Mutating a minibinder against a RimJ/RimL acetyltransferase

The surface covered by this 64-residue minibinder ran from a helical stretch rich in charged side chains, across a group of strands lined with glycines and aromatic residues, to a hydrophobic patch edged with acids. It belonged to a RimJ/RimL family protein N-acetyltransferase from Clostridia. All structures and outcomes here were computed, and none was measured.

Target: MRTQGQLKIETERLLLMPMTYKFVSRMLEDDIRAYDEFAIKPNTEWPNVDIKEIMPILKEKLSNTAAPDGFLAWVFIDKANGCIIGDGGFKDKPNSSGQIDLGYGTIYSKRRQGYTFEAVQALVKWAFSQKNVKEITADCLINNDASYNLLIKLGMIEIKRDNEFIYFSLKTSE

Starting binder: MKALKKLEEILIDNPWRSEPLKEIYKAVKSGAKAKEKVEEIAKNLKTPESKELAEEIIKELEEQ

The predicted pose of the binder on its target:
Amino acid sequence: MRTQGQLKIETERLLLMPMTYKFVSRMLEDDIRAYDEFAIKPNTEWPNVDIKEIMPILKEKLSNTAAPDGFLAWVFIDKANGCIIGDGGFKDKPNSSGQIDLGYGTIYSKRRQGYTFEAVQALVKWAFSQKNVKEITADCLINNDASYNLLIKLGMIEIKRDNEFIYFSLKTSE
Amino acid sequence: MKALKKLEEILIDNPWRSEPLKEIYKAVKSGAKAKEKVEEIAKNLKTPESKELAEEIIKELEEQ
């Protein structure tokens, strides 16, 4: 039924599962069997250039572990039909200051249905329940109103902006 | 720029942002020495799709 020792998060509509070494390796080789690991259907909207570009880094980081610890990328899956909704997660384990950096993406056809907020809110809640996580950072393009509104809704605070990006922080109350 | 708009849409659609793609966007928007900056950043790109996009950006910068 479930993968032995596999971390996952269930929300109202979604199943969030960490990407594995095997999954990422197969995606980089354009091996369609990658999708069988999560019982998802291939989708022309996913992966996009950005998530594909980080997969070699993910593969390298995952090569040294028996199972993902949750501090890298996750796939977001619609529980009802196995459709991929998007991806999200973190760039690495907490640094010495307890900071992790959040990223996410929703495929175009699934936007504005509350899926992104549902997934990311669950990831943030999971992350703060983990040892040594004190702060989550994120950023978005200055003209990306949807991401700006999502990050504000998550409770993040704008800490700075430059000419291209707005930067956000959310700290644990402790 | 057509390739820059494509990159902008990628960054809007998926704010995951690999650091090189984010830095390429900043380099183009800054204007000064943009081509040289993009060429240097592109050395850090890992996948053919990203490399092709960077090459399109460089080509368009040459045409300015």

Each mutant was made from, and compared with, the best design so far, called the reference. Mutations were always in the binder, and their contact partners below are target residues.

Mutant 1 changed aspartate 13 to tyrosine and arginine 17 to lysine. The old residues formed salt bridges with the target's Arg111 and Asp139, respectively. It ranked about level with the start, which remained the reference. Lys17 kept its bridge, while Tyr13 lay against Tyr108 and Arg111, perhaps making up in packing what it lost in charge pairing.

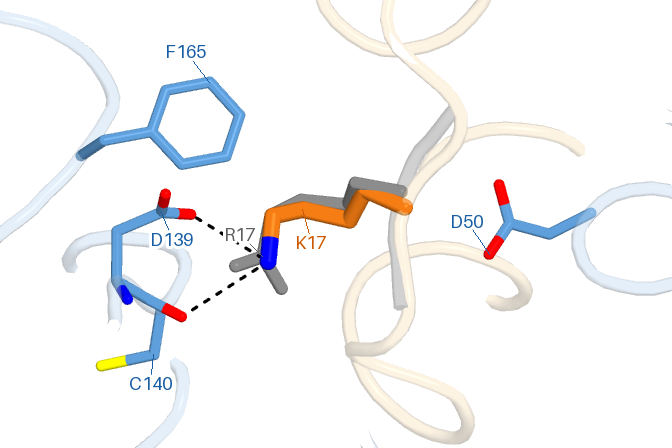
Arginine 17 (gray, the old side chain) to lysine (orange, the new one), with target Asp50, Asp139 and Phe165 in blue. Only one of the repeated predictions is pictured each time, with dashes for its possible hydrogen bonds; only those that persist from model to model count as bonds in the text.

Mutant 2 changed asparagine 14 to serine, lysine 22 to arginine and leucine 45 to isoleucine. Asn14 had touched Asn48 and Gly105, Lys22 had paired with Asp139, and Leu45 had rested on Glu53. Predicted binding hardly moved, so the reference stayed. Ser14 gained a hydrogen bond to Asp50 and Arg22 one to Tyr167, but Ile45 only grazed Glu53. Gains and losses may have cancelled.

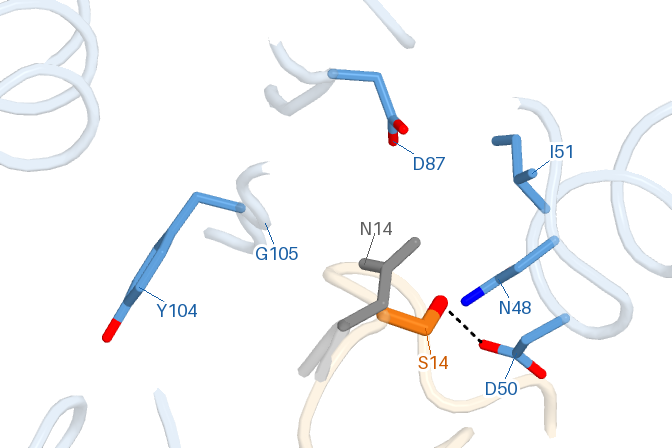
Asparagine 14 to serine, near target Asn48, Asp50 and Gly105.

Mutant 3 took isoleucine 12 to lysine, proline 15 to threonine and lysine 26 to arginine. Ile12 had contacted Leu141 and Asn144, Pro15 had touched Tyr104, and Lys26 had bridged to Asp162. It ranked better and became the reference. Thr15 hydrogen-bonded to the backbone of Tyr104, Arg26 paired with both Asp162 and Glu164, and Lys12 held on to Asn144. Threonine has hydrogen-bond donors that proline lacks, and arginine can span neighbouring acids, so either could have helped.

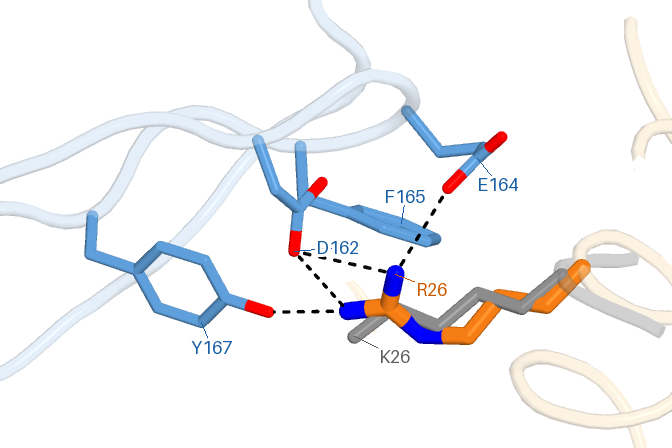
Lysine 26 to arginine, with target Asp162, Glu164, Phe165 and Tyr167.

Mutant 4 changed arginine 17 to glutamine and leucine 21 to alanine. In this reference, Arg17 bridged to Asp50 and Asp87, and Leu21 covered Val49 and Asp50. The pair was predicted to impair binding and was dropped. Both new residues made only glancing contact, so lost charge pairing, lost hydrophobic cover or both could have been responsible.

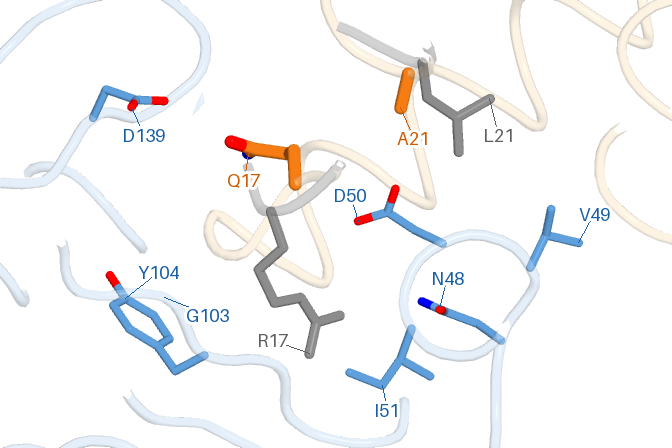
Arginine 17 to glutamine and leucine 21 to alanine, near target Val49, Asp50 and Asp139.

Mutant 5 combined leucine 11 to phenylalanine, aspartate 13 to glutamine and asparagine 14 to serine. Leu11 had touched Leu141, Asp13 had paired with Arg111, and Asn14 had lain against Tyr104 and Gly105. The set was predicted to stabilize the complex, and all three were carried forward. Phe11 reached both Leu141 and Phe165, Gln13 made a backbone hydrogen bond with Thr106, and Ser14 bonded to Asp50. Fuller cover of the hydrophobic patch and a hydroxyl beside a carboxylate were both plausible benefits, although the same serine had brought no net gain in mutant 2.

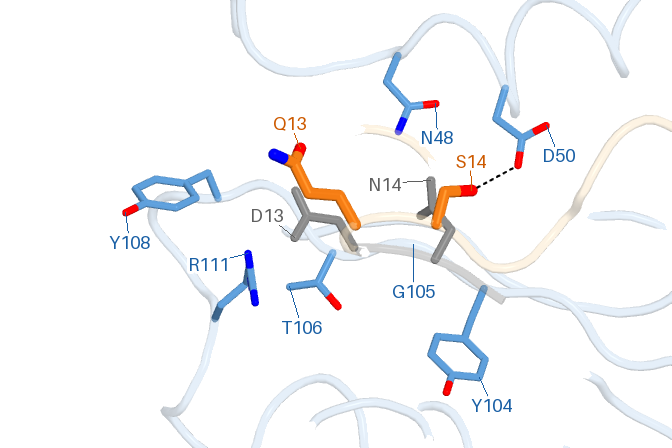
Asparagine 14 to serine and aspartate 13 to glutamine, with target Asp50, Thr106 and Arg111.

Mutant 6 changed arginine 17 to lysine and glutamate 49 to methionine. Arg17 now paired with Asp139, while Glu49 bridged to Lys52 but sat near the like charge of Asp30. The ranking was essentially unchanged, and neither was kept. Lys17 preserved its bridge, and Met49 lay along the target's Asn48, Val49 and Lys52. Removing an attraction and a repulsion together may have evened out.

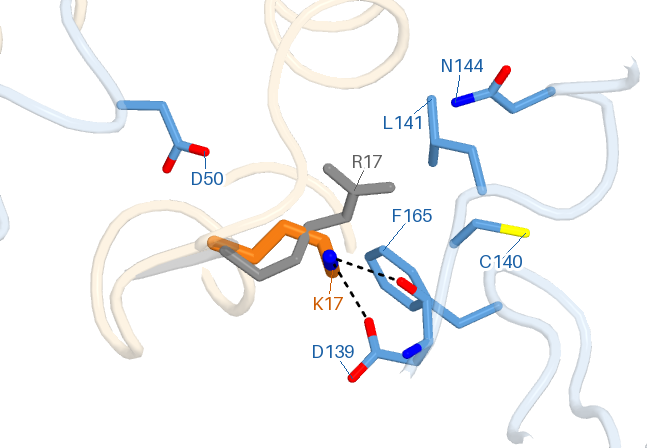
Arginine 17 to lysine, beside target Asp50, Asp139 and Phe165.

Mutant 7 took serine 18 to leucine, leucine 21 to serine and tyrosine 25 to methionine. Ser18 had touched Glu53 and Ile54, Leu21 had met Val49 and Glu53, and Tyr25 had covered Leu141, Glu164 and Phe165. By the model, it was less likely to bind, and the reference stood. Leu18 reached Ile57, but Ser21 had no lasting contact and Met25 only brushed Glu164. Weaker packing along the binder's second helix was the likely cost.

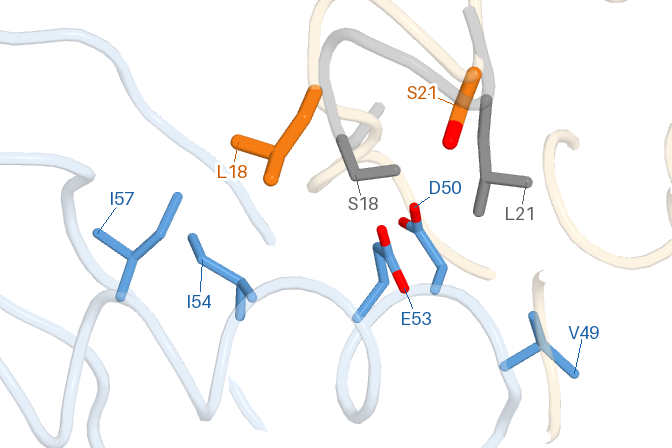
Serine 18 to leucine and leucine 21 to serine, with target Val49, Glu53, Ile54 and Ile57.

Mutant 8 changed serine 14 to isoleucine, lysine 46 to histidine and threonine 47 to tyrosine, all in loops. Ser14 had bonded to Asp50, while Lys46 and Thr47 had bonded to Glu53 and touched Pro56. It ranked far worse and was discarded. Ile14 lost the Asp50 bond. Tyr47 reached Leu28 but lost threonine's side-chain bond to Glu53, though His46 added one. Bulky residues probably fitted poorly where small hydroxyl side chains had been.

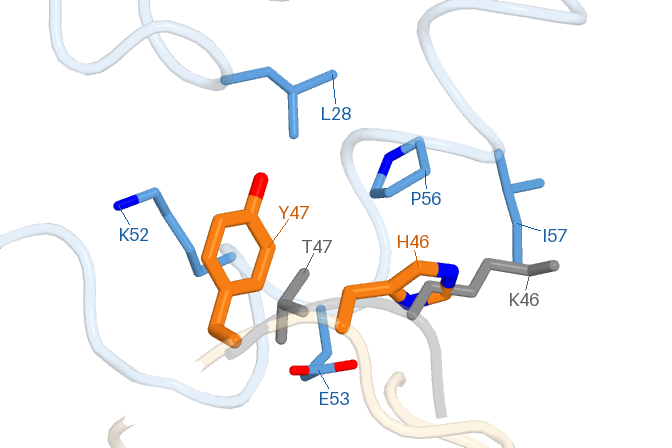
Threonine 47 to tyrosine and lysine 46 to histidine, near target Leu28, Glu53 and Pro56.

Mutant 9 changed tryptophan 16 to lysine and lysine 22 to isoleucine. Trp16 had nestled among residues including Ile54, Ala73, Phe90 and Tyr104, with a hydrogen bond to Asp87. Lys22 had engaged Asp139, Phe165 and Tyr167. The mutations were predicted to destabilize the complex and were not kept. Lys16 touched only Asp139, and Ile22 only Phe165. The vacated pocket and the lost salt bridge could each have contributed.

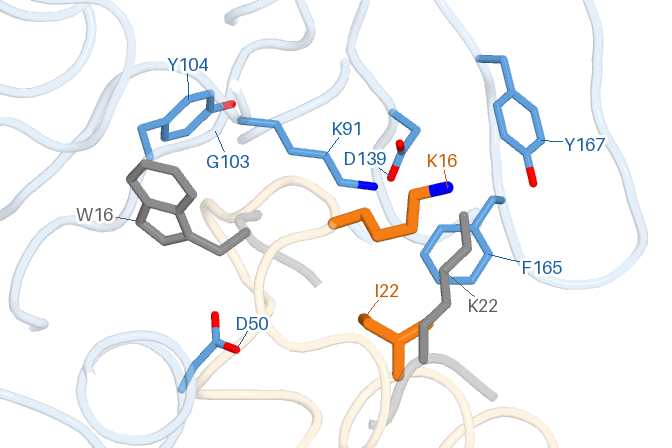
Tryptophan 16 to lysine and lysine 22 to isoleucine, with target Tyr104, Asp139 and Phe165.

Mutant 10 took glutamine 13 to tryptophan and serine 14 to asparagine. The old residues had hydrogen-bonded to Thr106 and Asp50, respectively. A worse ranking left the reference in place. Trp13 leaned on Arg111, Arg112 and Ala146, and Asn14 bonded to Thr106 and Asn144. These new contacts apparently did not compensate for the old ones.

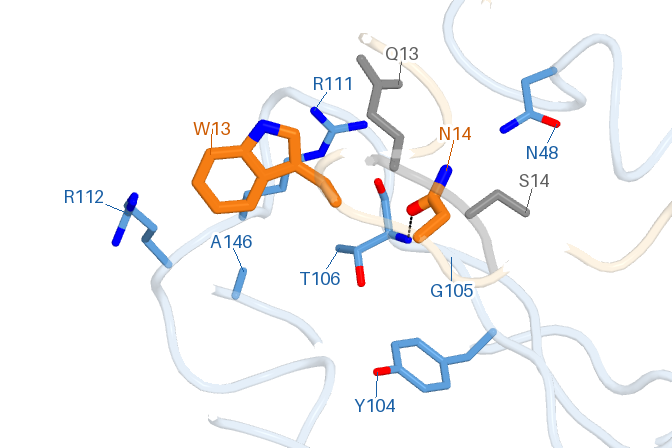
Glutamine 13 to tryptophan and serine 14 to asparagine, near target Thr106, Arg111, Arg112 and Ala146.

Mutant 11 combined glutamate 8 to tryptophan, lysine 22 to arginine and glutamate 49 to proline. Glu8 had touched Leu141, Lys22 had paired with Asp139, and Glu49 with Lys52. Binding was predicted to suffer, so none was retained. Arg22 reproduced lysine's contacts, making it the least likely cause. Trp8 spread over Leu141, Asn143 and Asn144, possibly crowding the binder's Phe11, which lost Leu141. Pro49 gave up the salt bridge and may have disturbed its helix.

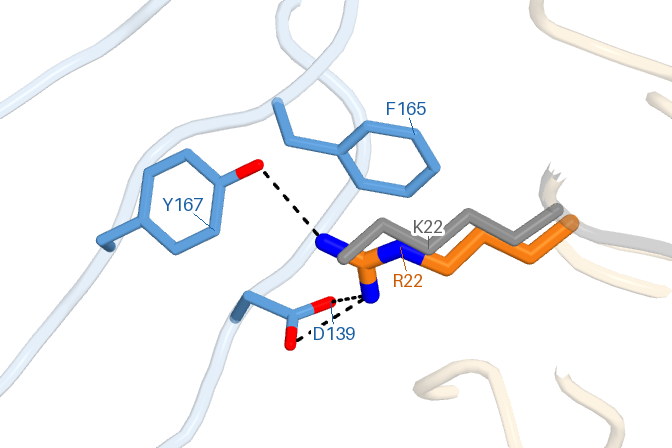
Lysine 22 to arginine, with target Asp139, Phe165 and Tyr167.

Mutant 12 changed lysine 12 to phenylalanine, isoleucine 41 to alanine and serine 50 to threonine. Lys12 had bonded through its backbone to Asn144, Ile41 had no consistent target partner, and Ser50 had bonded to Glu53. It ranked alongside the reference without replacing it. Both bonds survived, presumably because one needed only backbone and the other a hydroxyl, which threonine also carries.

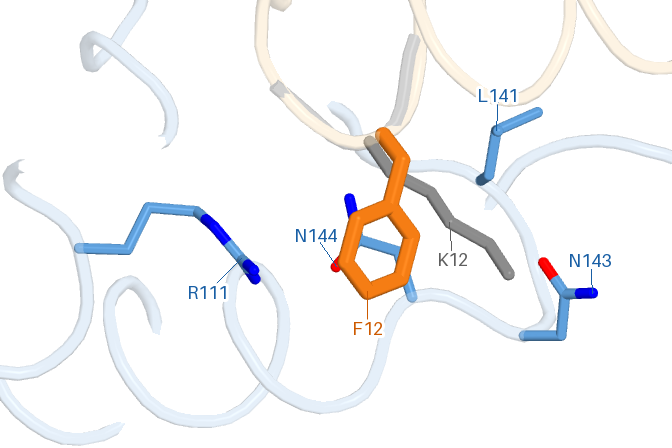
Lysine 12 to phenylalanine, beside target Asn143 and Asn144.

Mutant 13 took glutamate 8 to lysine, serine 14 to valine and leucine 45 to phenylalanine. Their partners had been Leu141, Asp50 and Glu53, respectively. The model made it far less likely to bind, and it was set aside. Lys8 scarcely reached Leu141, Phe45 stayed on Glu53, and Val14 touched Tyr104 instead of Asp50. The binder's Arg17 also lost its backbone bond to Asp50, suggesting that the loop's hold on that acid had loosened.

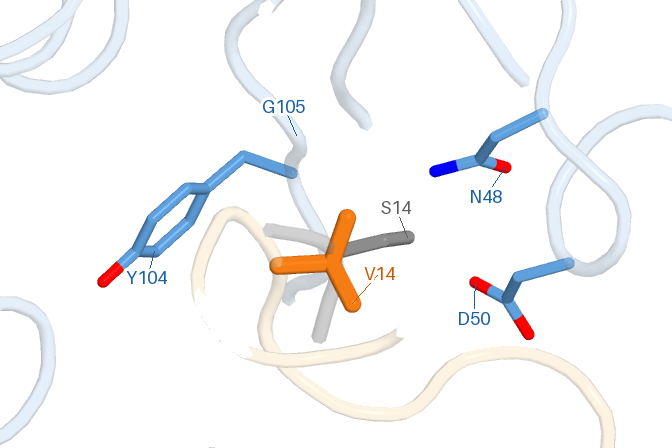
Serine 14 to valine, with target Asp50, Tyr104 and Gly105.

Mutant 14 changed phenylalanine 11 to leucine, glutamine 13 to aspartate and arginine 17 to glutamine. Phe11 had covered Leu141 and Phe165, Gln13 had bonded to Thr106, and Arg17 had paired with Asp139. Predicted binding was about the same, and the reference stayed. Leu11 lost Phe165, Asp13 regained Arg111 while keeping Thr106, and Gln17 hydrogen-bonded to Asp139. This hinted that position 17 needed no charge, and pointed indirectly to Ser14 for the gain in mutant 5 and Ala21 for the loss in mutant 4.

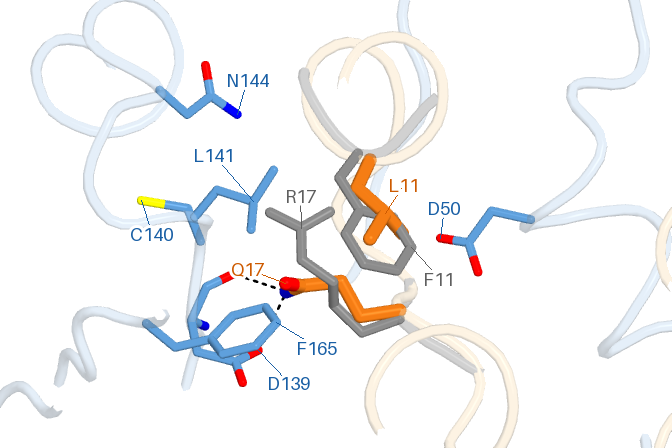
Arginine 17 to glutamine and phenylalanine 11 to leucine, near target Asp139, Leu141 and Phe165.

Mutant 15 changed arginine 17 to histidine and serine 18 to proline. Both old residues had made backbone bonds to Asp50, with Arg17 also bridging to Asp139 and Ser18 touching Glu53 and Ile54. The pair was predicted to improve binding and gave the new reference. His17 hydrogen-bonded to Asp139 and lay against Cys140 and Phe165, while Pro18 rested on Asp50, Glu53 and Ile54. Histidine may have fitted more snugly, or proline may have stiffened the loop, but their effects were not separated.

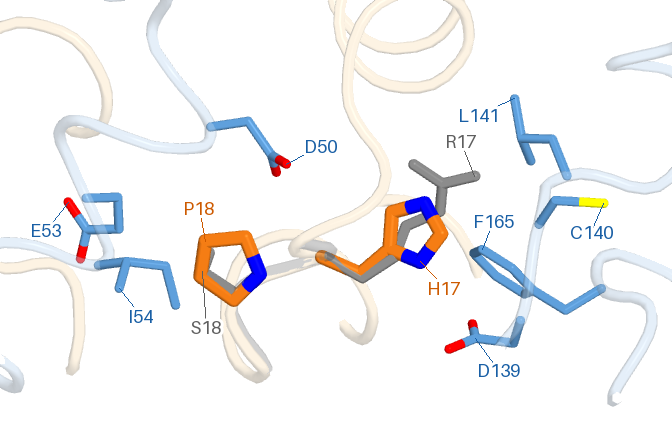
Arginine 17 to histidine and serine 18 to proline, with target Asp50, Glu53, Asp139 and Cys140.

Mutant 16 took isoleucine 10 to methionine, leucine 21 to glycine and glutamate 49 to aspartate. Ile10 had touched Val49 and Asp50, Leu21 had met Glu53, and Glu49 had paired with Lys52. It ranked far worse and was dropped. Met10 and Asp49 kept those partners, but Gly21 lost touch with the target, and the binder's Lys12 and Trp16 lost backbone bonds to Asn144 and Asp50, respectively. Glycine was the likeliest cause, since it removes packing and tends to weaken helices.

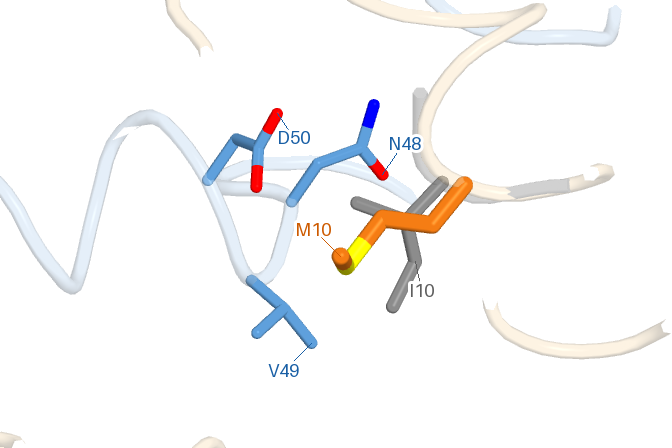
Isoleucine 10 to methionine, beside target Asn48, Val49 and Asp50.

The best design was mutant 15, which also carried the mutations of mutants 3 and 5. It ranked far better than the start, and its interface was predicted with confidence.

Final binder: MKALKKLEEIFKQSTWHPEPLKEIYRAVKSGAKAKEKVEEIAKNLKTPESKELAEEIIKELEEQ

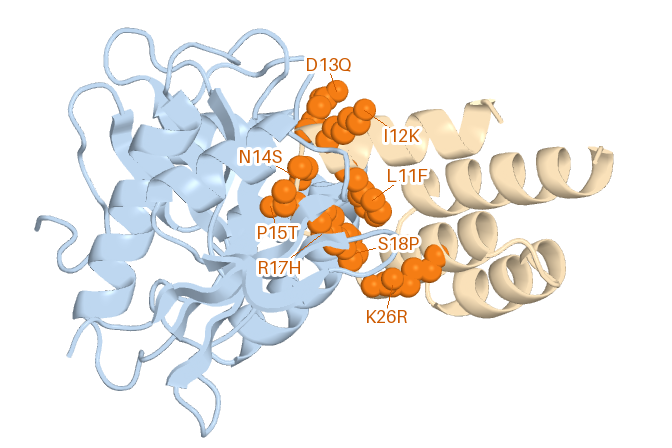
The final complex, with the target pale blue, the binder pale orange and the side chains that differ from the start as orange spheres.

Overall, the predictions favored an interface built around the binder's loop at positions 14 to 18, although no mutation was tested alone. That meant a small hydroxyl at 14 for the target's Asp50, threonine at 15 to bond with the Tyr104 backbone, and tryptophan at 16 to fill the pocket. Position 17 accepted several hydrogen-bond donors facing Asp139, with histidine next to proline 18 ranking best.

Around that loop, the predictions favored large hydrophobic or aromatic side chains at binder positions 11 and 25 over the target's Leu141 and Phe165, leucine at 21, positive charges at 22 and 26 for Asp139, Asp162 and Glu164, and small hydroxyl residues at 47 and 50 for Glu53. Binder positions 12 and 13 were more forgiving. The changes to avoid were replacing the binder's Ser14 or shrinking its Leu21, since every such mutant ranked worse, and, on thinner evidence, giving up Trp16 or Tyr25.